# Design review: an antibody Fv against a Solobacterium phage protein

The target, a phage protein from Solobacterium: MHERRKGMVQVKVTQDYFDRERDKLMNVDDQFECSQERAELLTMFGVVKIVREDEEIIEETEVTAEE

The starting Fv, numbered sequentially along each chain: VH: QVQLQQPGAELVKPGASVKLSCKASGYTFTNYHMHWVKQRPGRGLEWIGRINPSNGDTKYNEKFKSKATLTVDKPSSTAYMQLSSLTSEDSAVYYCARGFGTNKDLIAYWGQGTTVTVSS VL: QAVVTQESALTTSPGETVTLTCRSSTGAITEETLVNWVQEKPDHLFTGLIGGVFILFPGVPARFSGSLIGNKAALTITGAQTEDEAIYFCALSENGVSVFGGGTKLTVL

The two are predicted to dock like this:
């Protein structure tokens, strides 16, 4: 049973920026955890994306367009 | 390294048009909006508009809709702003500036500006 | 249209902490507001400092920070340096349209 910690998400940096909370320059492709609220703000400001590996429903590459 | 190259000066006559250039380098030109900003001496900054270089989509400050036309040339990574029907009110420094990150309306990198002087 | 208001001038000394503010005529500035802080130095040298409320751009000194104070955006310089003497503009973006404030002249004596 996969259980994600509540209120924490993994993010991946998509644009270099200086992170005041971490007191360091974050580089593209760096990953870190932060609160859901902070992750959403950083995403809106265009510097990260949320990594959702454990949240994905199993994706199938079945041919289902034949309905 | 992001660079935005603008000509230093343009001297033009009232009633004419001028096309200002902004040559971008050091990044993928089509991934970021290009913004244009006007500064008159002793005054603040006025946002003119921005263009999405990937598809040519534009957004203008209403004040400048009949004055400015934004275009791009993708092969040369160059943004252009044409100013029409020039008057003394158009004498100013004009900057191009690049957006930041995936939120393209945050402005991070500025050109050095082109000084336009409209003289009779 | 929105009017963006900033202090016209502030004076500080090297090593002091100074805070510049930015207010919108049309509503409160919130954590989700697209705020820009930009520094102008002679001759027409513009440097982006902060985007959004708090995102510090790469290469900007760590003494600069962005925050909210009540309904205003704030730019704080912690331990001001003589080279921080400049004009500071804020801009607010809504629906793809940006509006600049009048700028704050910061003097460091």
């Amino acid at each position: 049973m996969h259980e994600r910690r509540k209120g924490m998400v993994q993010v991946k940096v998509t644009q270099d920026y200086f992170d005041r909370e971490r007191d360091k320059l974050m580089n593209v492709d760096d990953q870190f955890e932060c609160s859901q609220e902070r992750a959403e703000l950083l995403t809106m400001f265009g510097v990260v994306k949320i990594v959702r590996e454990d949240e994905e429903i199993i994706e199938e590459t079945e041919v289902t367009a034949e309905e | 390294q992001v660079q935005l190259q603008q000509p230093g000066a343009e001297l033009v006559k009232p009633g004419a048009s001028v096309k200002l250039s902004c040559k971008a380098s050091g990044y993928t030109f089509t991934n970021y909006h290009m913004h244009w900003v006007k500064q008159r001496p002793g005054r603040g900054l006025e946002w003119i508009g921005r263009i999405n270089p990937s598809n040519g989509d534009t957004k203008y400050n209403e004040k400048f809709k009949s004055k400015a036309t934004l275009t791009v040339d993708k092969p040369s990574s160059t943004a252009y702003m044409q100013l029409s029907s020039l008057t003394s009110e158009d004498s100013a420094v004009y900057y191009c500036a690049r957006g930041f990150g995936t939120n393209k309306d945050l402005i991070a990198y500025w050109g050095q500006g082109t000084t336009v002087t409209v003289s009779s | 249209q929105a009017v963006v208001t900033q202090e016209s001038a502030l004076t500080t000394s090297p090593g002091e902490t100074v805070t510049l503010t930015c207010r919108s005529s049309t509503g409160a500035i919130t954590e989700e507001t697209l705020v820009n802080w930009v520094q102008e130095k002679p001759d027409h040298l513009f440097t982006g400092l902060i985007g959004g409320v708090f995102i510090l751009f790469p290469g900007v000194p760590a003494r600069f920070s962005g925050s909210l104070i009540g309904n205003k955006a704030a730019l704080t310089i912690t331990g001001a340096q003589t080279e921080d003497e400049a004009i500071y503009f804020c801009a607010l973006s809504e629906n793809g349209v940006s509006v600049f404030g009048g700028g704050t002249k910061l003097t460091v004596l």

Every structure and outcome here is a computed view of the interface, not a laboratory measurement.

## CDR-H3 and the neighbouring loops

Heavy-chain D105I with L106G, compared with the starting design as incumbent, produces looser predicted binding. D105 has no steady target contact, while L106 rests against target F45. The variant has no reliable pose, but glycine plausibly leaves that aromatic ring uncovered.

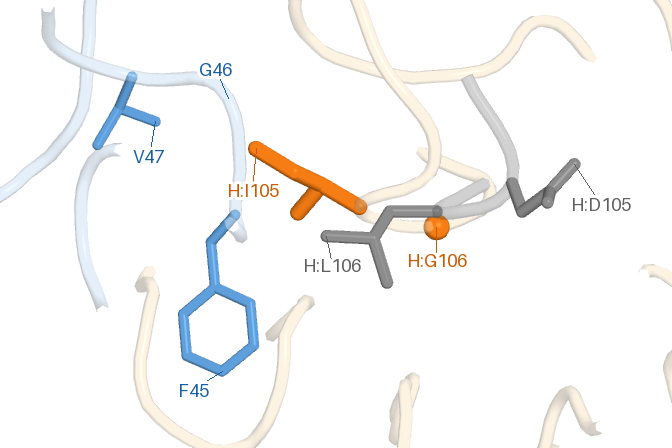
Heavy-chain D105I and L106G are overlaid on the earlier pose near target F45, G46 and V47, with old side chains gray, new ones orange and target residues blue. Only one of the repeated predictions is pictured each time, with dashes for its possible hydrogen bonds; the text goes by what most predictions agree on, which may be fewer bonds.

Once heavy-chain L106G and light-chain L34F are made, the binder is expected to grip more loosely than the incumbent. Both leucines meet target F45, and their replacements cannot be placed confidently. Suspicion falls on the recurring L106G, although it is never tested alone.

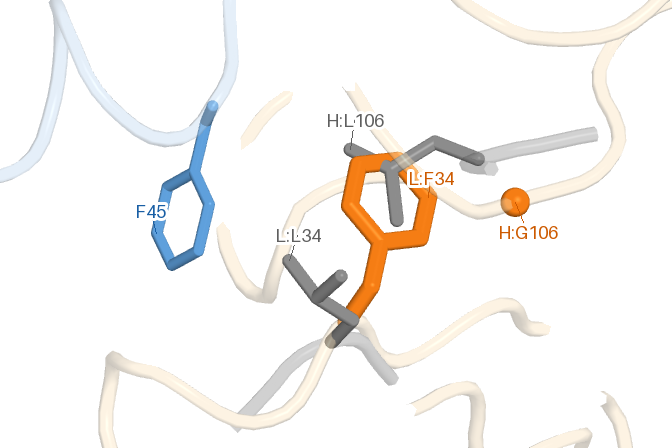
Light-chain L34F and heavy-chain L106G are overlaid on the earlier pose beside target F45.

If light-chain N95R goes ahead, the incumbent is roughly matched in predicted binding. Neither side chain holds a target contact. Heavy-chain T102 gains contacts with target G46, and light-chain E31 no longer sits near the like-charged target E37, yet no clear benefit follows and the edit is not kept.

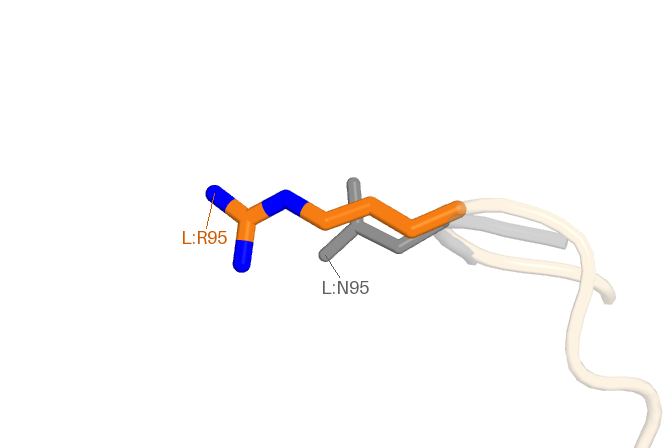
Light-chain N95R is shown, with no target residue close enough to draw.

Relative to the incumbent, heavy-chain F100S with light-chain G52Y weakens the modelled association. F100 lies against target Q15 and V47, and G52 grazes target F45. The new pose is uncertain: serine may leave a cavity, or tyrosine may crowd the space around the glycine.

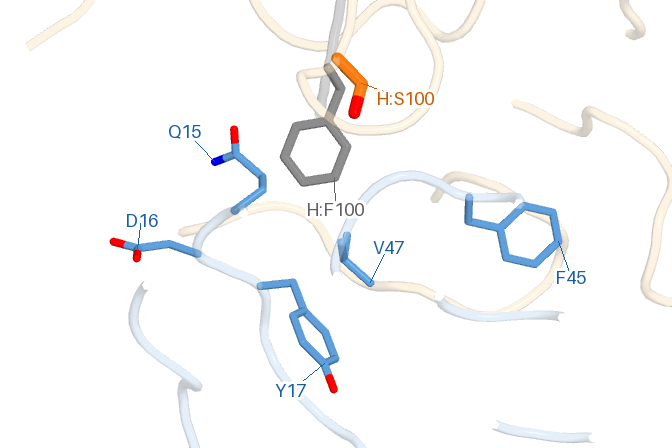
Heavy-chain F100S is overlaid on the earlier pose near target Q15, Y17 and V47.

Heavy-chain Y32I with N103M weakens predicted binding. Y32 hydrogen-bonds to target Q15, while N103 bonds to the backbone of target M44 and touches F45. No dependable pose emerges, but neither new side chain can donate such a bond.

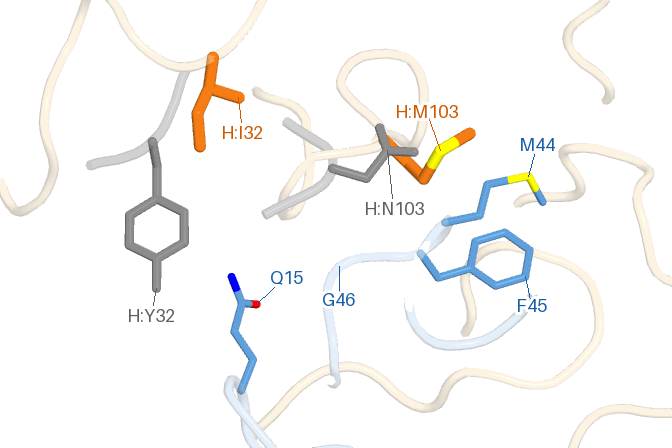
Heavy-chain N103M and Y32I appear with target Q15, M44, F45 and G46.

## CDR-L2, CDR-H3 and the hydrophobic patch

As a result of heavy-chain T102H and light-chain F54V, L56I and P58H, predicted affinity falls. In the incumbent, F54 covers target L41, L42 and F45, and P58 meets target D16, Y17 and L25. T102 and L56 make backbone hydrogen bonds with target G46 and F18, respectively. Valine may be too short to span the helix, but the pose is unresolved and any of the edits could contribute.

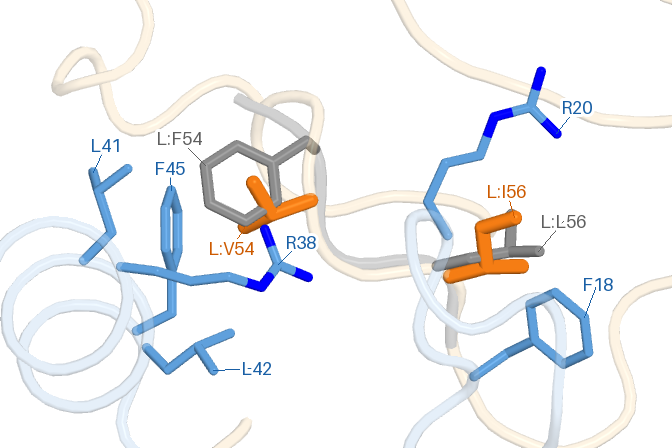
Light-chain F54V and L56I appear with target F18, R20, L41, L42 and F45.

Heavy-chain F100L, compared with the incumbent, produces looser predicted binding. This edit alone leaves the complex without a trustworthy pose. Leucine is still hydrophobic, so the surface at target Q15 and V47 seems to need phenylalanine's size or flat shape.

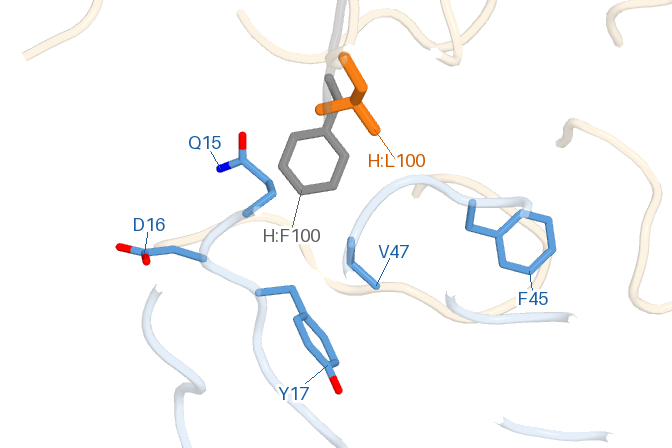
Heavy-chain F100L is overlaid on the earlier pose near target Q15, Y17 and V47.

Once heavy-chain L106R and light-chain F54Y are made, the modelled grip is looser than the incumbent's. Both original residues press on target F45. The new contacts are unclear, but burying either a charge or a hydroxyl against this nonpolar patch could be costly.

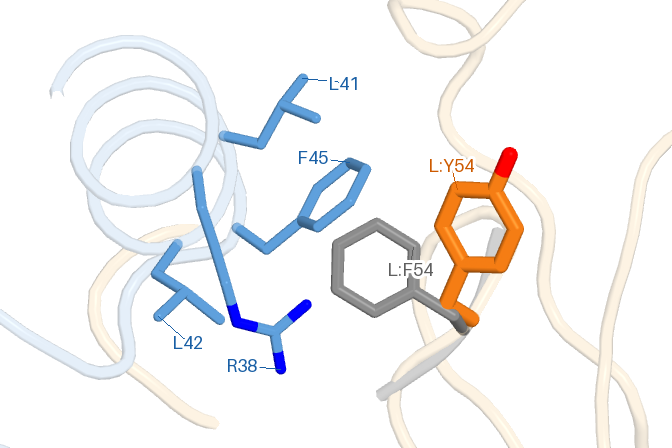
Light-chain F54Y is overlaid on the earlier pose near target R38, L41, L42 and F45.

If heavy-chain F100Y and T102S go ahead with light-chain I55V and L56T, the incumbent remains the better predicted binder. I55 sits against target Y17, F45 and V47, sharing V47 with F100. The variant cannot be placed reliably, and these conservative edits may together thin the packing and add unwelcome polarity.

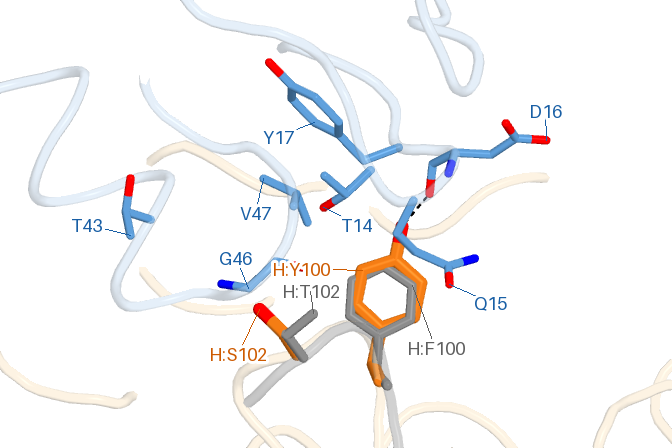
Heavy-chain F100Y and T102S appear with target Q15, Y17, G46 and V47.

Relative to the incumbent, light-chain I55L with L56P weakens the computed association. No firm pose results. Proline lacks an amide hydrogen and could break the backbone pairing with target F18, while leucine's different branching may fit I55's site poorly.

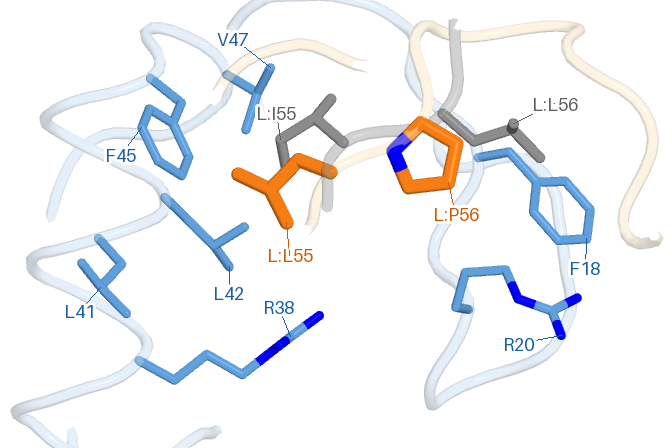
Light-chain I55L and L56P are overlaid on the earlier pose near target F18, F45 and V47.

Heavy-chain T102Q and L106F with light-chain T33V and I55L weaken predicted binding. L106 and I55 both lean on target F45, and T33 just brushes it. Reshaping several sides of that site may spoil the fit, though the new geometry is too uncertain to tell.

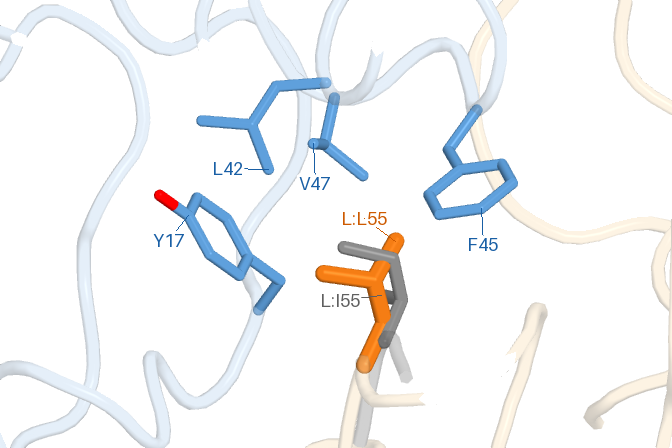
Light-chain I55L appears with target Y17, L42, F45 and V47.

As a result of heavy-chain F100M and N103V with light-chain F54G and L56F, predicted affinity drops. The variant has no settled pose. Likely costs include losing the F54 ring from the target helix and the N103 hydrogen bond to target M44.

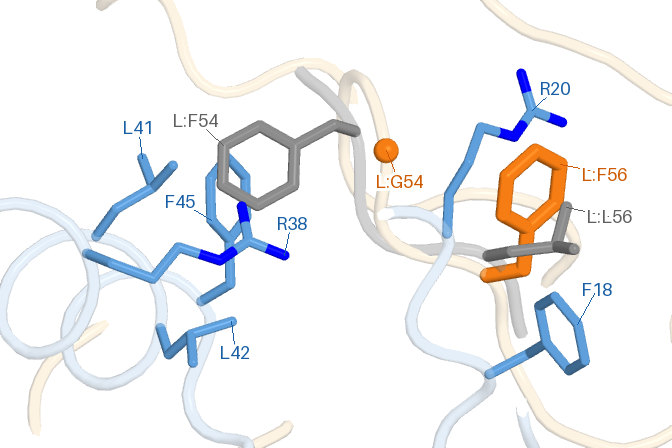
Light-chain F54G and L56F appear with target F18, R20, L41, L42 and F45.

## The target's strand edge and helix

Heavy-chain K104S with light-chain L34F, L56H and N95R, compared with the incumbent, produces tighter predicted binding. F34 reaches target M44 as well as F45. H56 keeps the backbone bond and packing with target F18 and adds R20, while positions 104 and 95 still lack steady contacts.

Elsewhere, heavy-chain F100 picks up target Y17, light-chain F54 picks up target R38, and light-chain E31 parts from target E37. Broader coverage by the new rings is a plausible cause, but no single edit can be credited. This variant becomes the incumbent.

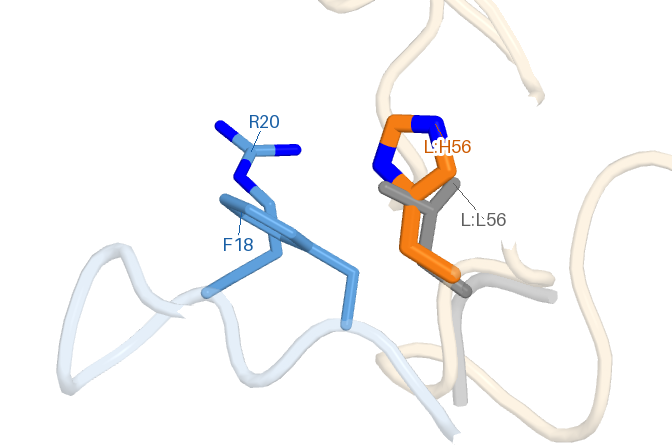
Light-chain L56H appears with target F18 and R20.

Once heavy-chain F100S, G101Y and S104V and light-chain H56Y are made, the binder is expected to grip far more loosely than the incumbent. No credible pose remains. Serine removes the ring covering target Q15, Y17 and V47. The tyrosines may also be too bulky where G101 skims target Q15 and G46, or where H56 meets target F18 and R20.

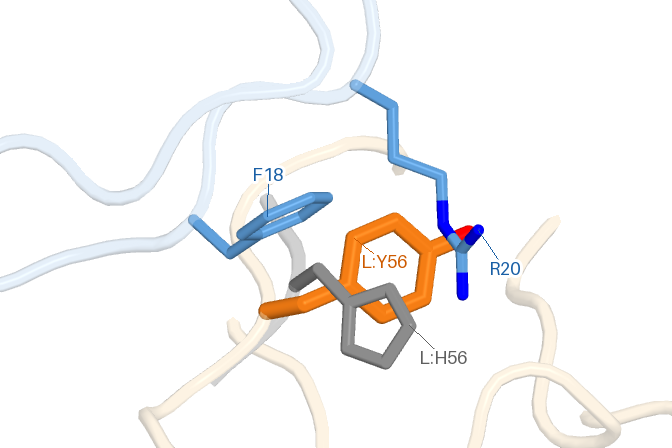
Light-chain H56Y appears with target F18 and R20.

## The rim and adjoining contacts

If heavy-chain N31D and D105I go ahead, the incumbent is predicted to be outperformed, and both edits carry forward. Neither position has a steady target contact before or after, and heavy-chain F100 loses target Y17, so the contacts do not explain the gain. The result does suggest that L106G was the liability when paired with D105I earlier.

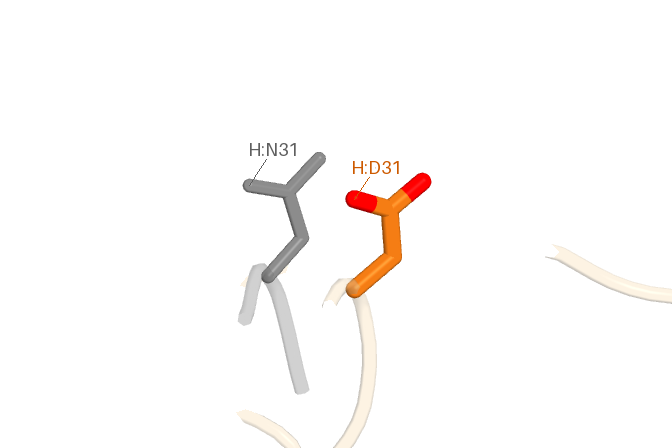
Heavy-chain N31D is shown, with no target residue close enough to draw.

Relative to the new incumbent, heavy-chain F100L with light-chain E32L greatly weakens the modelled association. L100 keeps target Q15 but loses V47, and light-chain position 32 trades target L41 and M44 for E37. Hydrogen bonds from heavy-chain Y32, G101 and T102 disappear while others form. The lost V47 contact fits the earlier result for F100L alone, though E32L may add to the damage.

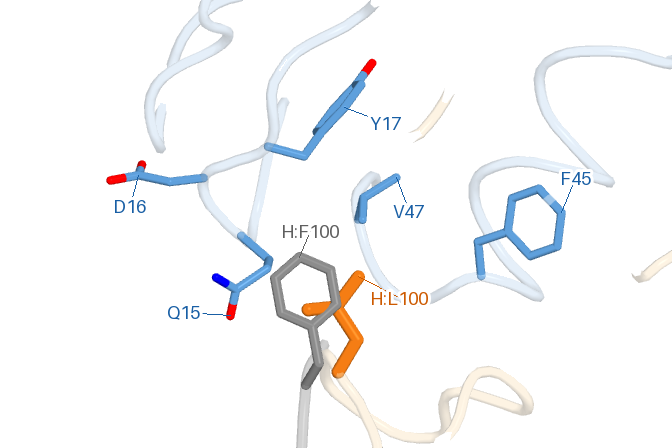
Heavy-chain F100L appears with target Q15, Y17 and V47.

Light-chain V53T improves predicted binding over the incumbent and is kept. Valine has no steady contact, whereas threonine lightly touches target E21, where a polar group may be more comfortable.

The larger changes are in the heavy chain: S104 and I105 hydrogen-bond to the backbones of target F45 and M44, respectively, and F100 regains target Y17. Meanwhile, Y32 and G101 lose their bonds to target Q15, and T102 its bond to target G46. The benefit may therefore come indirectly, through a reseating of CDR-H3.

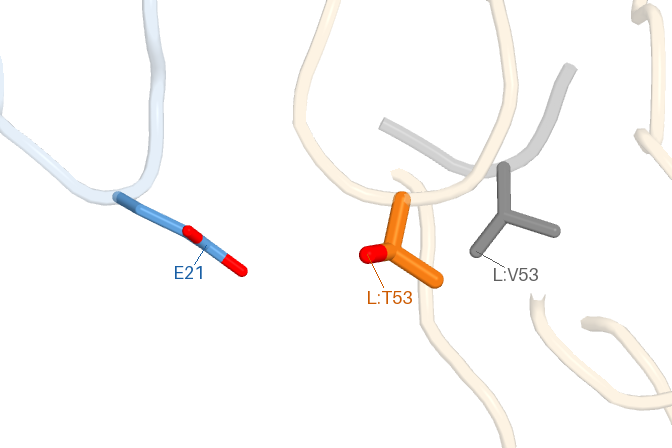
Light-chain V53T appears with target E21.

As a result of heavy-chain L106Y and light-chain G52S, F54P and P58L, predicted affinity falls sharply, and the incumbent stays. Its F54 contacts target E21, R38, L41, L42 and F45 and makes a backbone bond with R20, all of which proline could disrupt. L106 lies on target F45, while G52 and P58 make only glancing contacts. Without a reliable new pose, F54P is just the leading suspect.

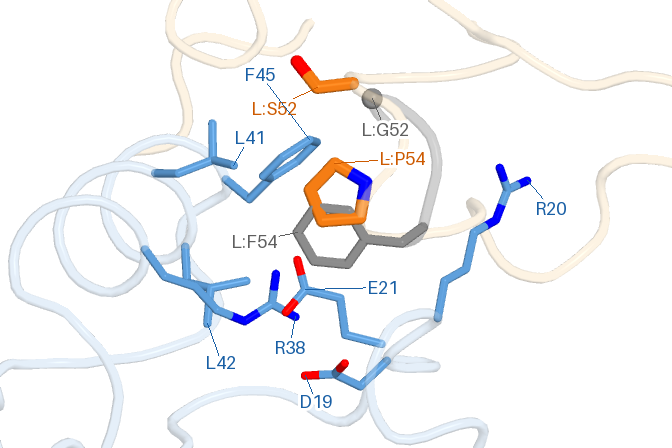
Light-chain F54P and G52S appear with target R20, E21, R38, L41, L42 and F45.

## The whole interface

The best design carries heavy-chain N31D, K104S and D105I and light-chain L34F, V53T, L56H and N95R. It is predicted to bind far better than the start, with moderate confidence in the modelled interface.

Its sequence: VH: QVQLQQPGAELVKPGASVKLSCKASGYTFTDYHMHWVKQRPGRGLEWIGRINPSNGDTKYNEKFKSKATLTVDKPSSTAYMQLSSLTSEDSAVYYCARGFGTNSILIAYWGQGTTVTVSS VL: QAVVTQESALTTSPGETVTLTCRSSTGAITEETFVNWVQEKPDHLFTGLIGGTFIHFPGVPARFSGSLIGNKAALTITGAQTEDEAIYFCALSERGVSVFGGGTKLTVL

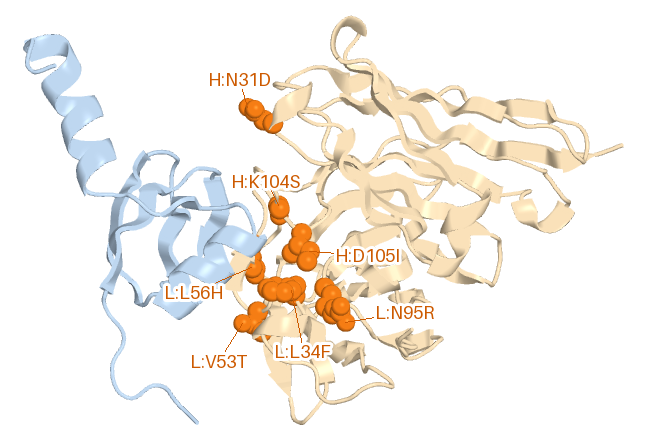
The final complex shows the target in pale blue and the binder in pale orange, with side chains that differ from the start as orange spheres.

The predictions favor a hydrophobic enclosure around target F45, built from heavy-chain L106 and light-chain F34, F54 and I55. They also favor phenylalanine at heavy-chain 100, over target Q15, Y17 and V47, where even leucine falls short.

Hydrogen bonds to the target backbone frame this patch: light-chain F54 and H56 pair with target R20 and F18, and heavy-chain S104 and I105 with target F45 and M44. At the rim, light-chain 53 does better as threonine than as valine, and light-chain E31 forms a salt bridge with target R38, though it also lies near the like-charged E21.

The predictions argue against shrinking heavy-chain F100 or light-chain F54, placing glycine, a charge or an aromatic ring at heavy-chain 106, reshaping light-chain I55, and putting proline at light-chain 54 or 56. Except for F100L, these cautions rest on combined edits and remain tentative.